The binder covers a patch of the target where nonpolar side chains from strands and helices meet, bordered by loops rich in polar and charged residues. The target is the TrmE-type G domain of the tRNA modification GTPase MnmE from Coxiella burnetii, and the binder is a 78-residue miniprotein that lays its first helix along this patch.

Target sequence: GITVVIAGEPNVGKSSLLNLLSGQETAIVTDIAGTTRDIIRESIHIDGLPIHVVDTAGLRLTEDVVEKEGVRRTQKAVQQADLLLLMIDASKPTEDFKKIIAQWFSENDNKIPTLIVENKIDLIGEAPRKENKEYPHIKLSVKTRAGVELLKNHLKNTAG

Starting binder: QRRVYRMSSLELELRLIAMAIAARRLRRRGRSAEDFDIRDFLARRGFPADDFSVVADDGTVFDADGLNRFVRRNFFPQ

Backbone model:
């Protein structure tokens, strides 16, 4: 299987996407600041292919001892990452992320395959689609499930 | 004067992921936490500063030594 690290602003739909992709609810959700959207997953299976997905919100410093195990799993999973999935809100301009990715992840010693997922296309009336710009882009809506199969196929192809 | 790098929480998140991957590379080569230096890492990416702070819009703050300790402690497990 492969390990996918998901990054994105709070409320961009990361936990909803992970729950949708999972055929079996394994998400851990906490109600502590900086952790209420944290999801730690051991595996999601897509056509029998195990995919380990990690939300990176747990990388931040925290004073809460209860969160130590979630932090350890996140740290371990990020270090095994095979794909960076950057989730953005399609209804908002977010072009600054391309500059950050180019500066921090394109160098030979720090390169990682990157996928941009533009969620909430239902809010702007766009059809789901996959585009290959500087990075692969998948336009989808977690709310309506439009485009989720494009994402599943991309994840299977990255693994394979 | 100390340089202040202001950024969104997403920008900080992406940069922390990049540091975790750099730590992974060091670990896979048998290197330890002491081989990671935040100032060297940042200088290679065009952000040279001996003394700096990072301030994110979610209230997260690091100074240079604090960020270095954070990476060494969290991305080089014992």
């Amino acid at each position: 299987g492969i390990t996918v690290v998901i990054a994105g602003e709070p409320n961009v739909g990361k936990s909803s996407l992970l729950n949708l992709l999972s055929g079996q609810e394994t998400a851990i959700v906490t109600d502590i600041a900086g952790t209420t959207r944290d999801i730690i997953r051991e595996s999601i299976h897509i056509d029998g292919l195990p995919i380990h997905v990690v939300d990176t919100a747990g990388l931040r410093l925290t004073e809460d001892v209860v969160e130590k195990e979630g932090v350890r799993r996140t740290q371990k999973a990020v270090q095994q990452a095979d794909l960076l999935l950057l989730m953005i809100d399609a209804s908002k301009p977010t072009e600054d992320f391309k500059k950050i990715i180019a500066q921090w992840f394109s160098e030979n010693d720090n390169k990682i395959p990157t996928l941009i997922v533009e969620n909430k296309i239902d809010l702007i009336g766009e059809a789901p689609r996959k585009e290959n710009k500087e990075y692969p882009h998948i336009k989808l809506s977690v709310k309506t499930r439009a485009g989720v199969e494009l994402l599943k196929n991309h994840l299977k192809n990255t693994a394979g | 004067q100390r340089r202040v790098y202001r950024m969104s929480s997403l920008e900080l998140e992406l940069r922390l992921i990049a540091m975790a991957i750099a730590a992974r590379r060091l670990r896979r080569r048998g290197r330890s936490a002491e081989d990671f230096d935040i100032r060297d890492f940042l200088a290679r990416r065009g952000f040279p500063a001996d003394d700096f702070s990072v301030v994110a819009d979610d209230g997260t703050v690091f100074d240079a030594d604090g960020l270095n300790r954070f990476v060494r402690r969290n991305f080089f497990p014992q």

All structures and binding effects described here are computed predictions, and none is an experimental measurement. Each candidate carries edits to the binder and is compared with the parent, the best design up to that point.

## Candidate 1

What happens when A22T in helix 1 and F62Y in strand 3 each add a hydroxyl?

Result: The pair is predicted to be harmless but no better, and the parent stays. Like alanine, T22 hydrogen-bonds to target N110, and it also touches target D109. Y62 still rests on target L61 and adds a hydrogen bond to the backbone of target T62. Extra polar contacts may only repay the cost of displacing water.

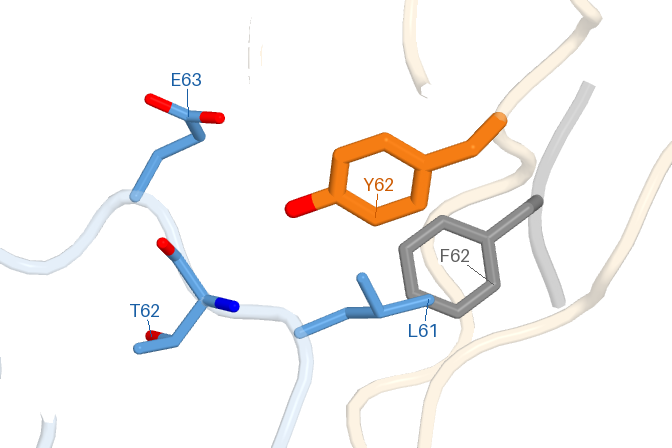
F62Y near target L61, T62 and E63, with the old side chain gray, the new one orange and target residues blue. Throughout, dashed lines are the polar contacts of just the one model drawn; the discussion ignores those that don't recur across predictions.

## Candidate 2

How does helix 1 respond to A18Y, I21Y and R25Y?

Result: These edits are expected to hurt and are dropped. In the parent, A18 lies against target W104 and F105, I21 against target F105, N110 and I112, and R25 forms a salt bridge with target D109. The edited binder cannot be placed reliably. Bulky rings may crowd this face of the helix, but no single edit can be blamed.

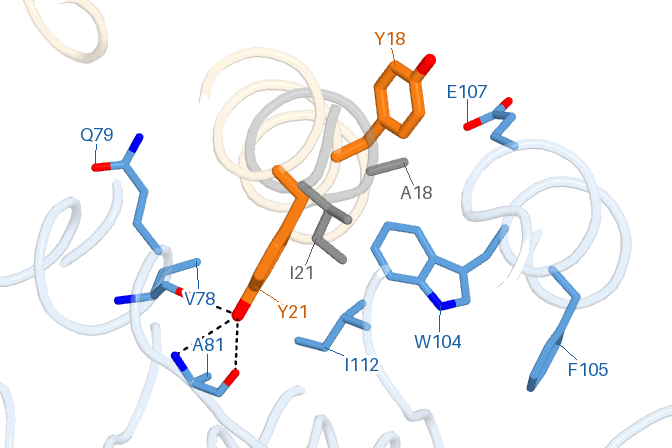
I21Y and A18Y with target V78, Q79, A81, W104, F105, E107 and I112.

## Candidate 3

What does M19A, also in helix 1, do?

Result: It is predicted to be very harmful, so methionine stays. The parent's M19 leans on target W104, and with alanine the position of the binder becomes uncertain. A methyl group may leave the broad tryptophan ring poorly covered in this parent. That explanation is tentative, since candidate 1 loses the same contact without penalty.

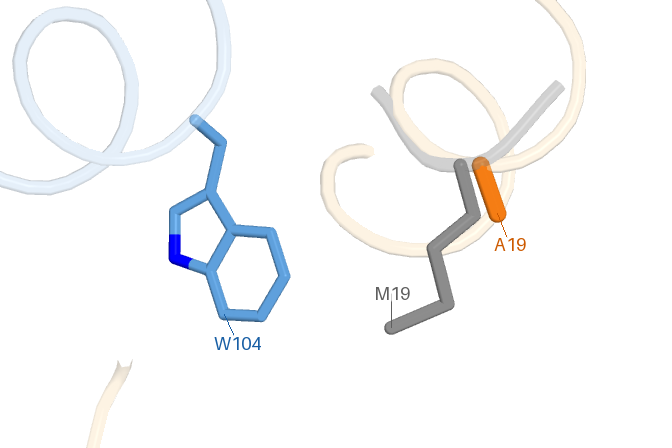
M19A beside target W104.

## Candidate 4

Does exchanging a ring for a branched chain in a binder loop, F47L, matter?

Result: The exchange is predicted to be harmless, with no gain, and is not kept. F47 touches target W104, while leucine touches both W104 and its neighbour Q103. Either nonpolar shape seems adequate here.

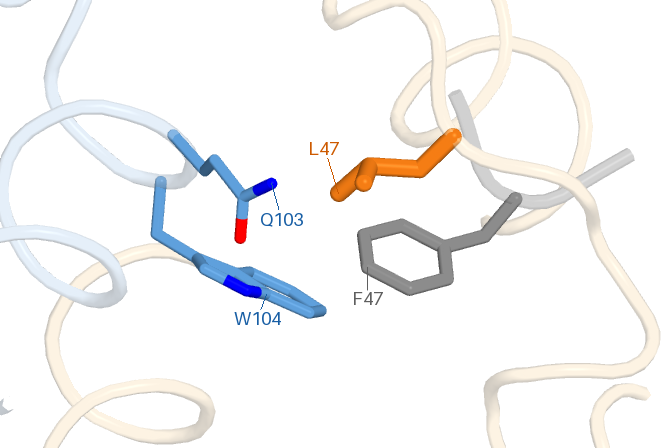
F47L beside target Q103 and W104.

## Candidate 5

What follows from combining E13Q and A22T in helix 1?

Result: The combination is expected to help and becomes the parent. Binder E13 sits near the like charge of target D55. Neutral Q13 removes that pairing, keeps the hydrogen bond to target T56 and adds one to the backbone of target G8. T22 hydrogen-bonds to target N110, as the alanine backbone does. Relief of repulsion is a plausible reason, although E13Q is not tested alone.

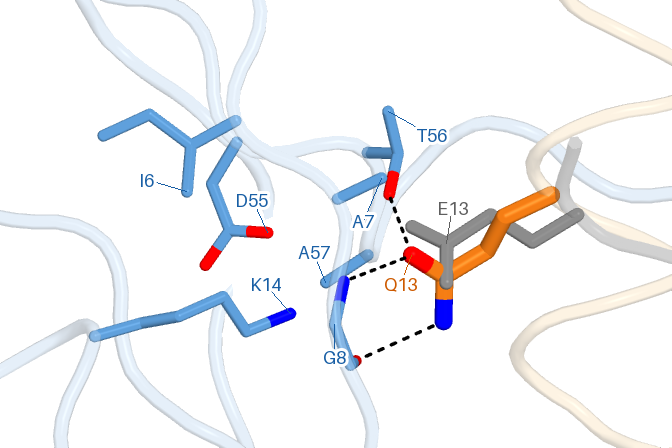
E13Q among target I6, A7, G8, K14, D55, T56 and A57.

## Candidate 6

How does the design fare with R15F in helix 1?

Result: This edit is predicted to be helpful and is carried forward. Both side chains lie against target W104, but phenylalanine offers a rigid, uncharged ring that probably suits tryptophan better than flexible arginine does. Nearby, binder M7 comes into contact with W104 as binder L42 leaves it, and binder L16 reaches target R60.

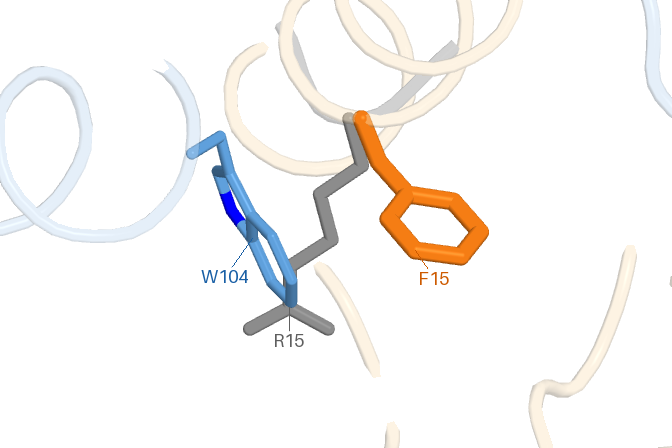
R15F beside target W104.

## Candidate 7

What is the joint effect of M7F in strand 1, R25N in helix 1 and F62Y in strand 3?

Result: Together they are expected to help slightly, and all are kept. F7 takes over methionine's contact with target W104. N25 hydrogen-bonds to the backbone of target D109, a residue that R25 merely rests against in this parent. Y62 retains target L61 but loses phenylalanine's contacts with target T62 and E63. Aromatic packing or the new hydrogen bond could contribute, but their effects cannot be separated.

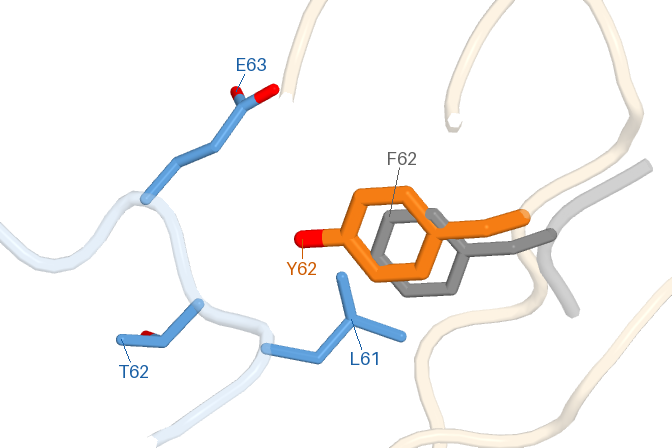
F62Y with target L61, T62 and E63.

## Candidate 8

What if helix 1 becomes more hydrophobic on balance, through E11Y, Q13L and I17L?

Result: The set is predicted to be neutral, leaving the parent in place. Y11 touches target I100, as glutamate does. L13 lies against target G8 but cannot make glutamine's hydrogen bonds to G8 and T56. L17 keeps target F105 while trading target V5, T56 and V78 for L59. New packing may roughly offset what is lost.

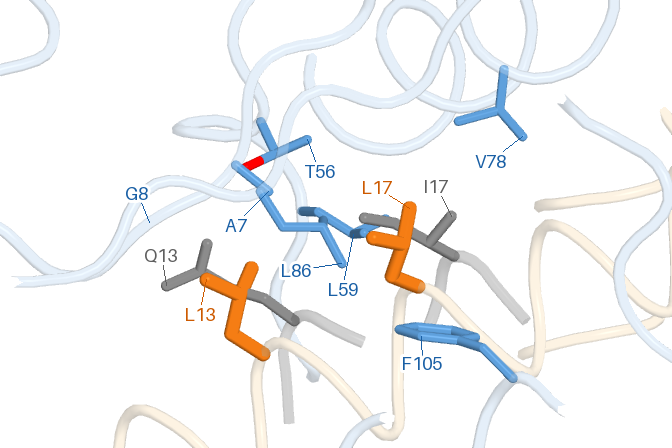
I17L and Q13L with target A7, G8, T56, L59, V78, L86 and F105.

## Candidate 9

Where do S9E and I21L in helix 1, plus P77A in a loop, leave the design?

Result: They are predicted to be helpful and give the new parent. I21 by now touches only target N110, whereas L21 also reaches target F105 and I112, natural partners for leucine. Binder E9 settles against target P10, which serine only grazes, though it also nears the like charge of target E9. Position 77 makes no lasting contact either way. Fuller nonpolar packing could explain the gain, but no edit is isolated.

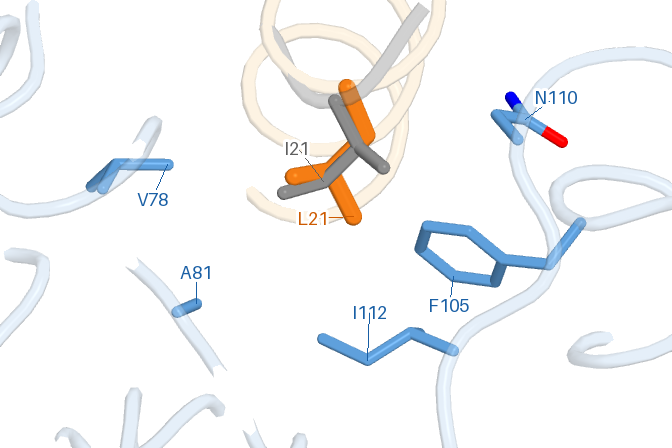
I21L among target V78, A81, F105, N110 and I112.

## Candidate 10

What comes of E11T and T22K in helix 1, together with the loop edit F47S?

Result: These edits are expected to hurt badly and are discarded. Position 11 only skims the target before and after. K22 exchanges a hydrogen bond to target N110 for a salt bridge with target D109. Small, polar S47 loses phenylalanine's contacts with target Q103 and W104, and binder F7 also leaves W104. Uncovering the tryptophan is a possible cause, consistent with leucine being tolerated at 47, but the other edits may share the blame.

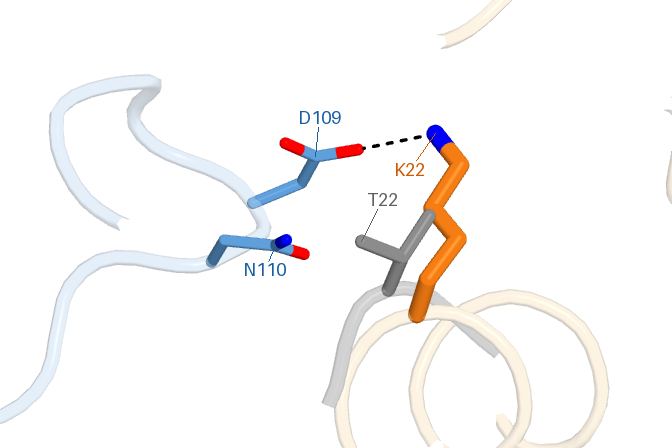
T22K beside target D109 and N110.

## Candidate 11

Do R3E in strand 1 and L42M in helix 2 change anything?

Result: The pair is predicted to be slightly helpful and is adopted. Neither position holds a stable contact with the target, before or after. Elsewhere, binder Q13 switches a hydrogen bond from target T56 to K14, and binder F15 reaches target L61. The contacts offer no direct explanation for the gain.

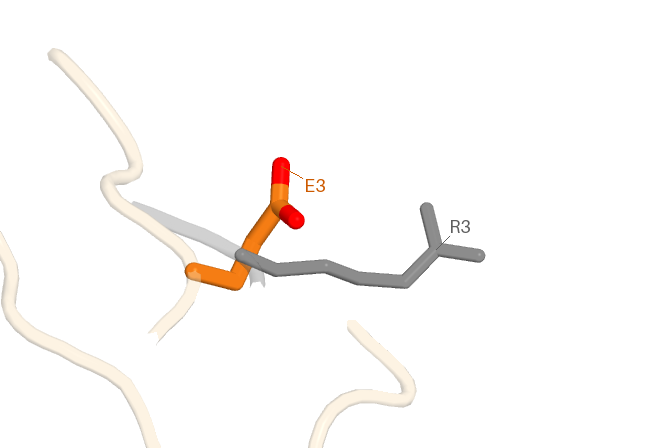
R3E, with no target residue near enough to be drawn.

## Candidate 12

What does the helix 1 edit M19A do in the present parent?

Result: This time it is predicted to be harmless, though without benefit, so the parent stays. M19 now only brushes target L61, and alanine has no regular partner. Target W104 has meanwhile acquired binder F7 and F15 as neighbours, which may make methionine dispensable. The contrast with candidate 3 shows how much an edit's effect depends on its surroundings.

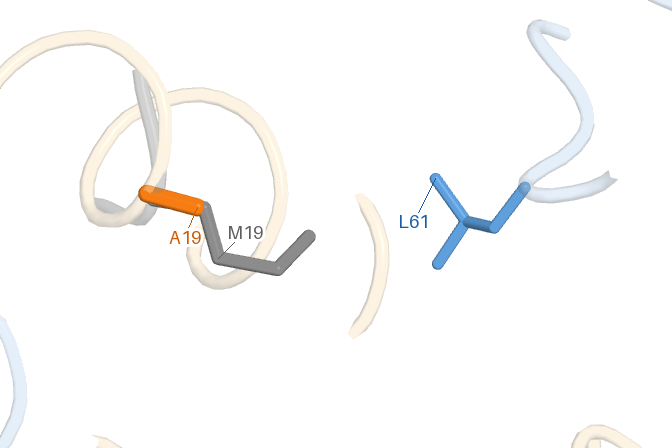
M19A near target L61.

## Candidate 13

What happens when E9S and T22A in helix 1 and A77P in a loop restore the starting residues?

Result: The reversals are expected neither to help nor to hurt, and are not kept. S9 touches target P10, as glutamate does. A22 gives up the hydrogen bond to target N110, and position 77 still lacks a stable contact. The replaced residues all arrived in improved candidates, yet together they appear dispensable.

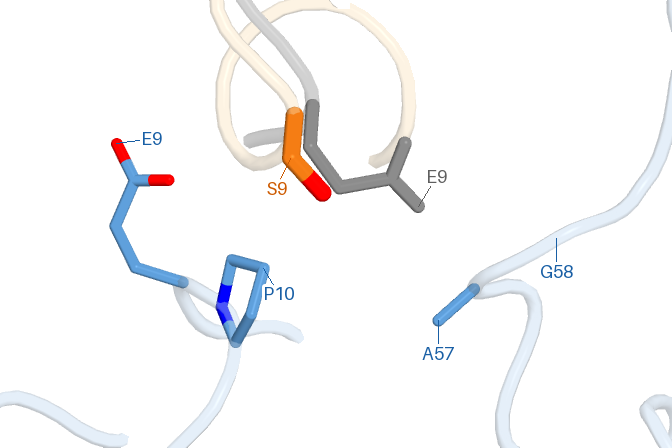
Binder E9S with target E9, P10, A57 and G58.

## Candidate 14

How does lengthening an amide side chain in helix 1, N25Q, play out?

Result: The longer amide is predicted to be harmless but no improvement, and N25 remains. Glutamine still lies against target D109 but lacks asparagine's hydrogen bond to its backbone. That bond therefore seems to be worth little.

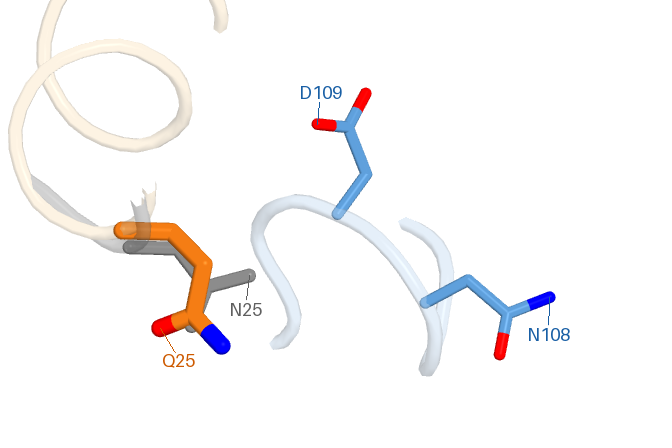
N25Q beside target N108 and D109.

## Candidate 15

What do E9S, E11R and F15M do together in helix 1?

Result: They are predicted to be neutral, and the parent is retained. S9 preserves the contact with target P10. M15 keeps target W104 but loses target L61, while R11 rests on W104, which glutamate hardly reaches. Binder M42 also meets W104, so added packing may make up for the missing ring.

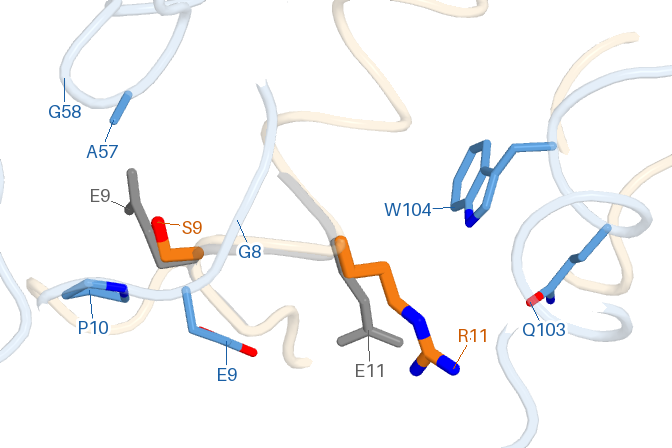
Binder E9S and E11R with target G8, E9, P10, A57, G58, Q103 and W104.

## What the target wants

The best design overall is candidate 11, predicted to be far better than the start, with a confidently modelled interface. It carries R3E, M7F, S9E, E13Q, R15F, I21L, A22T, R25N, L42M, F62Y and P77A.

Final binder: QREVYRFSELELQLFLIAMALTARNLRRRGRSAEDFDIRDFMARRGFPADDFSVVADDGTVYDADGLNRFVRRNFFAQ

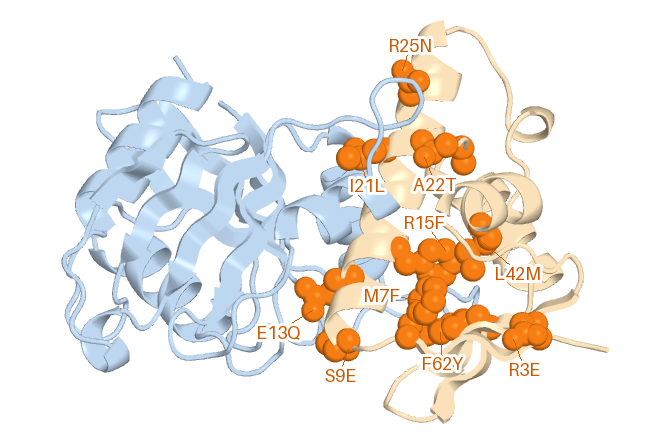
The final complex, with the target pale blue, the binder pale orange and side chains that differ from the start as orange spheres.

The predictions favor a helix with a closely fitting nonpolar face. Binder L10 covers target A7 and L86, while binder L14, I17, A18 and L21 gather around target F105. They also favor generous packing around target W104, supplied by binder F7, L14, F15, A18, R45 and F47. Phenylalanine in place of arginine at 15 is the only gain traced to a single edit, and position 47 accepts phenylalanine or leucine. Binder F15, L16, Y62, L67 and F70 form another largely nonpolar cluster around target L61.

Among polar positions, the favored designs have an uncharged residue at 13, near target D55, and retain binder R24, which hydrogen-bonds to the backbone of target Q79 and A81. Binder positions 9, 22 and 25 tolerate modest changes.

The predictions argue against placing tyrosines at 18, 21 and 25 together, and against trimming side chains around target W104 unless others keep it covered. A new hydrogen bond or salt bridge at the rim does not by itself signal better predicted binding.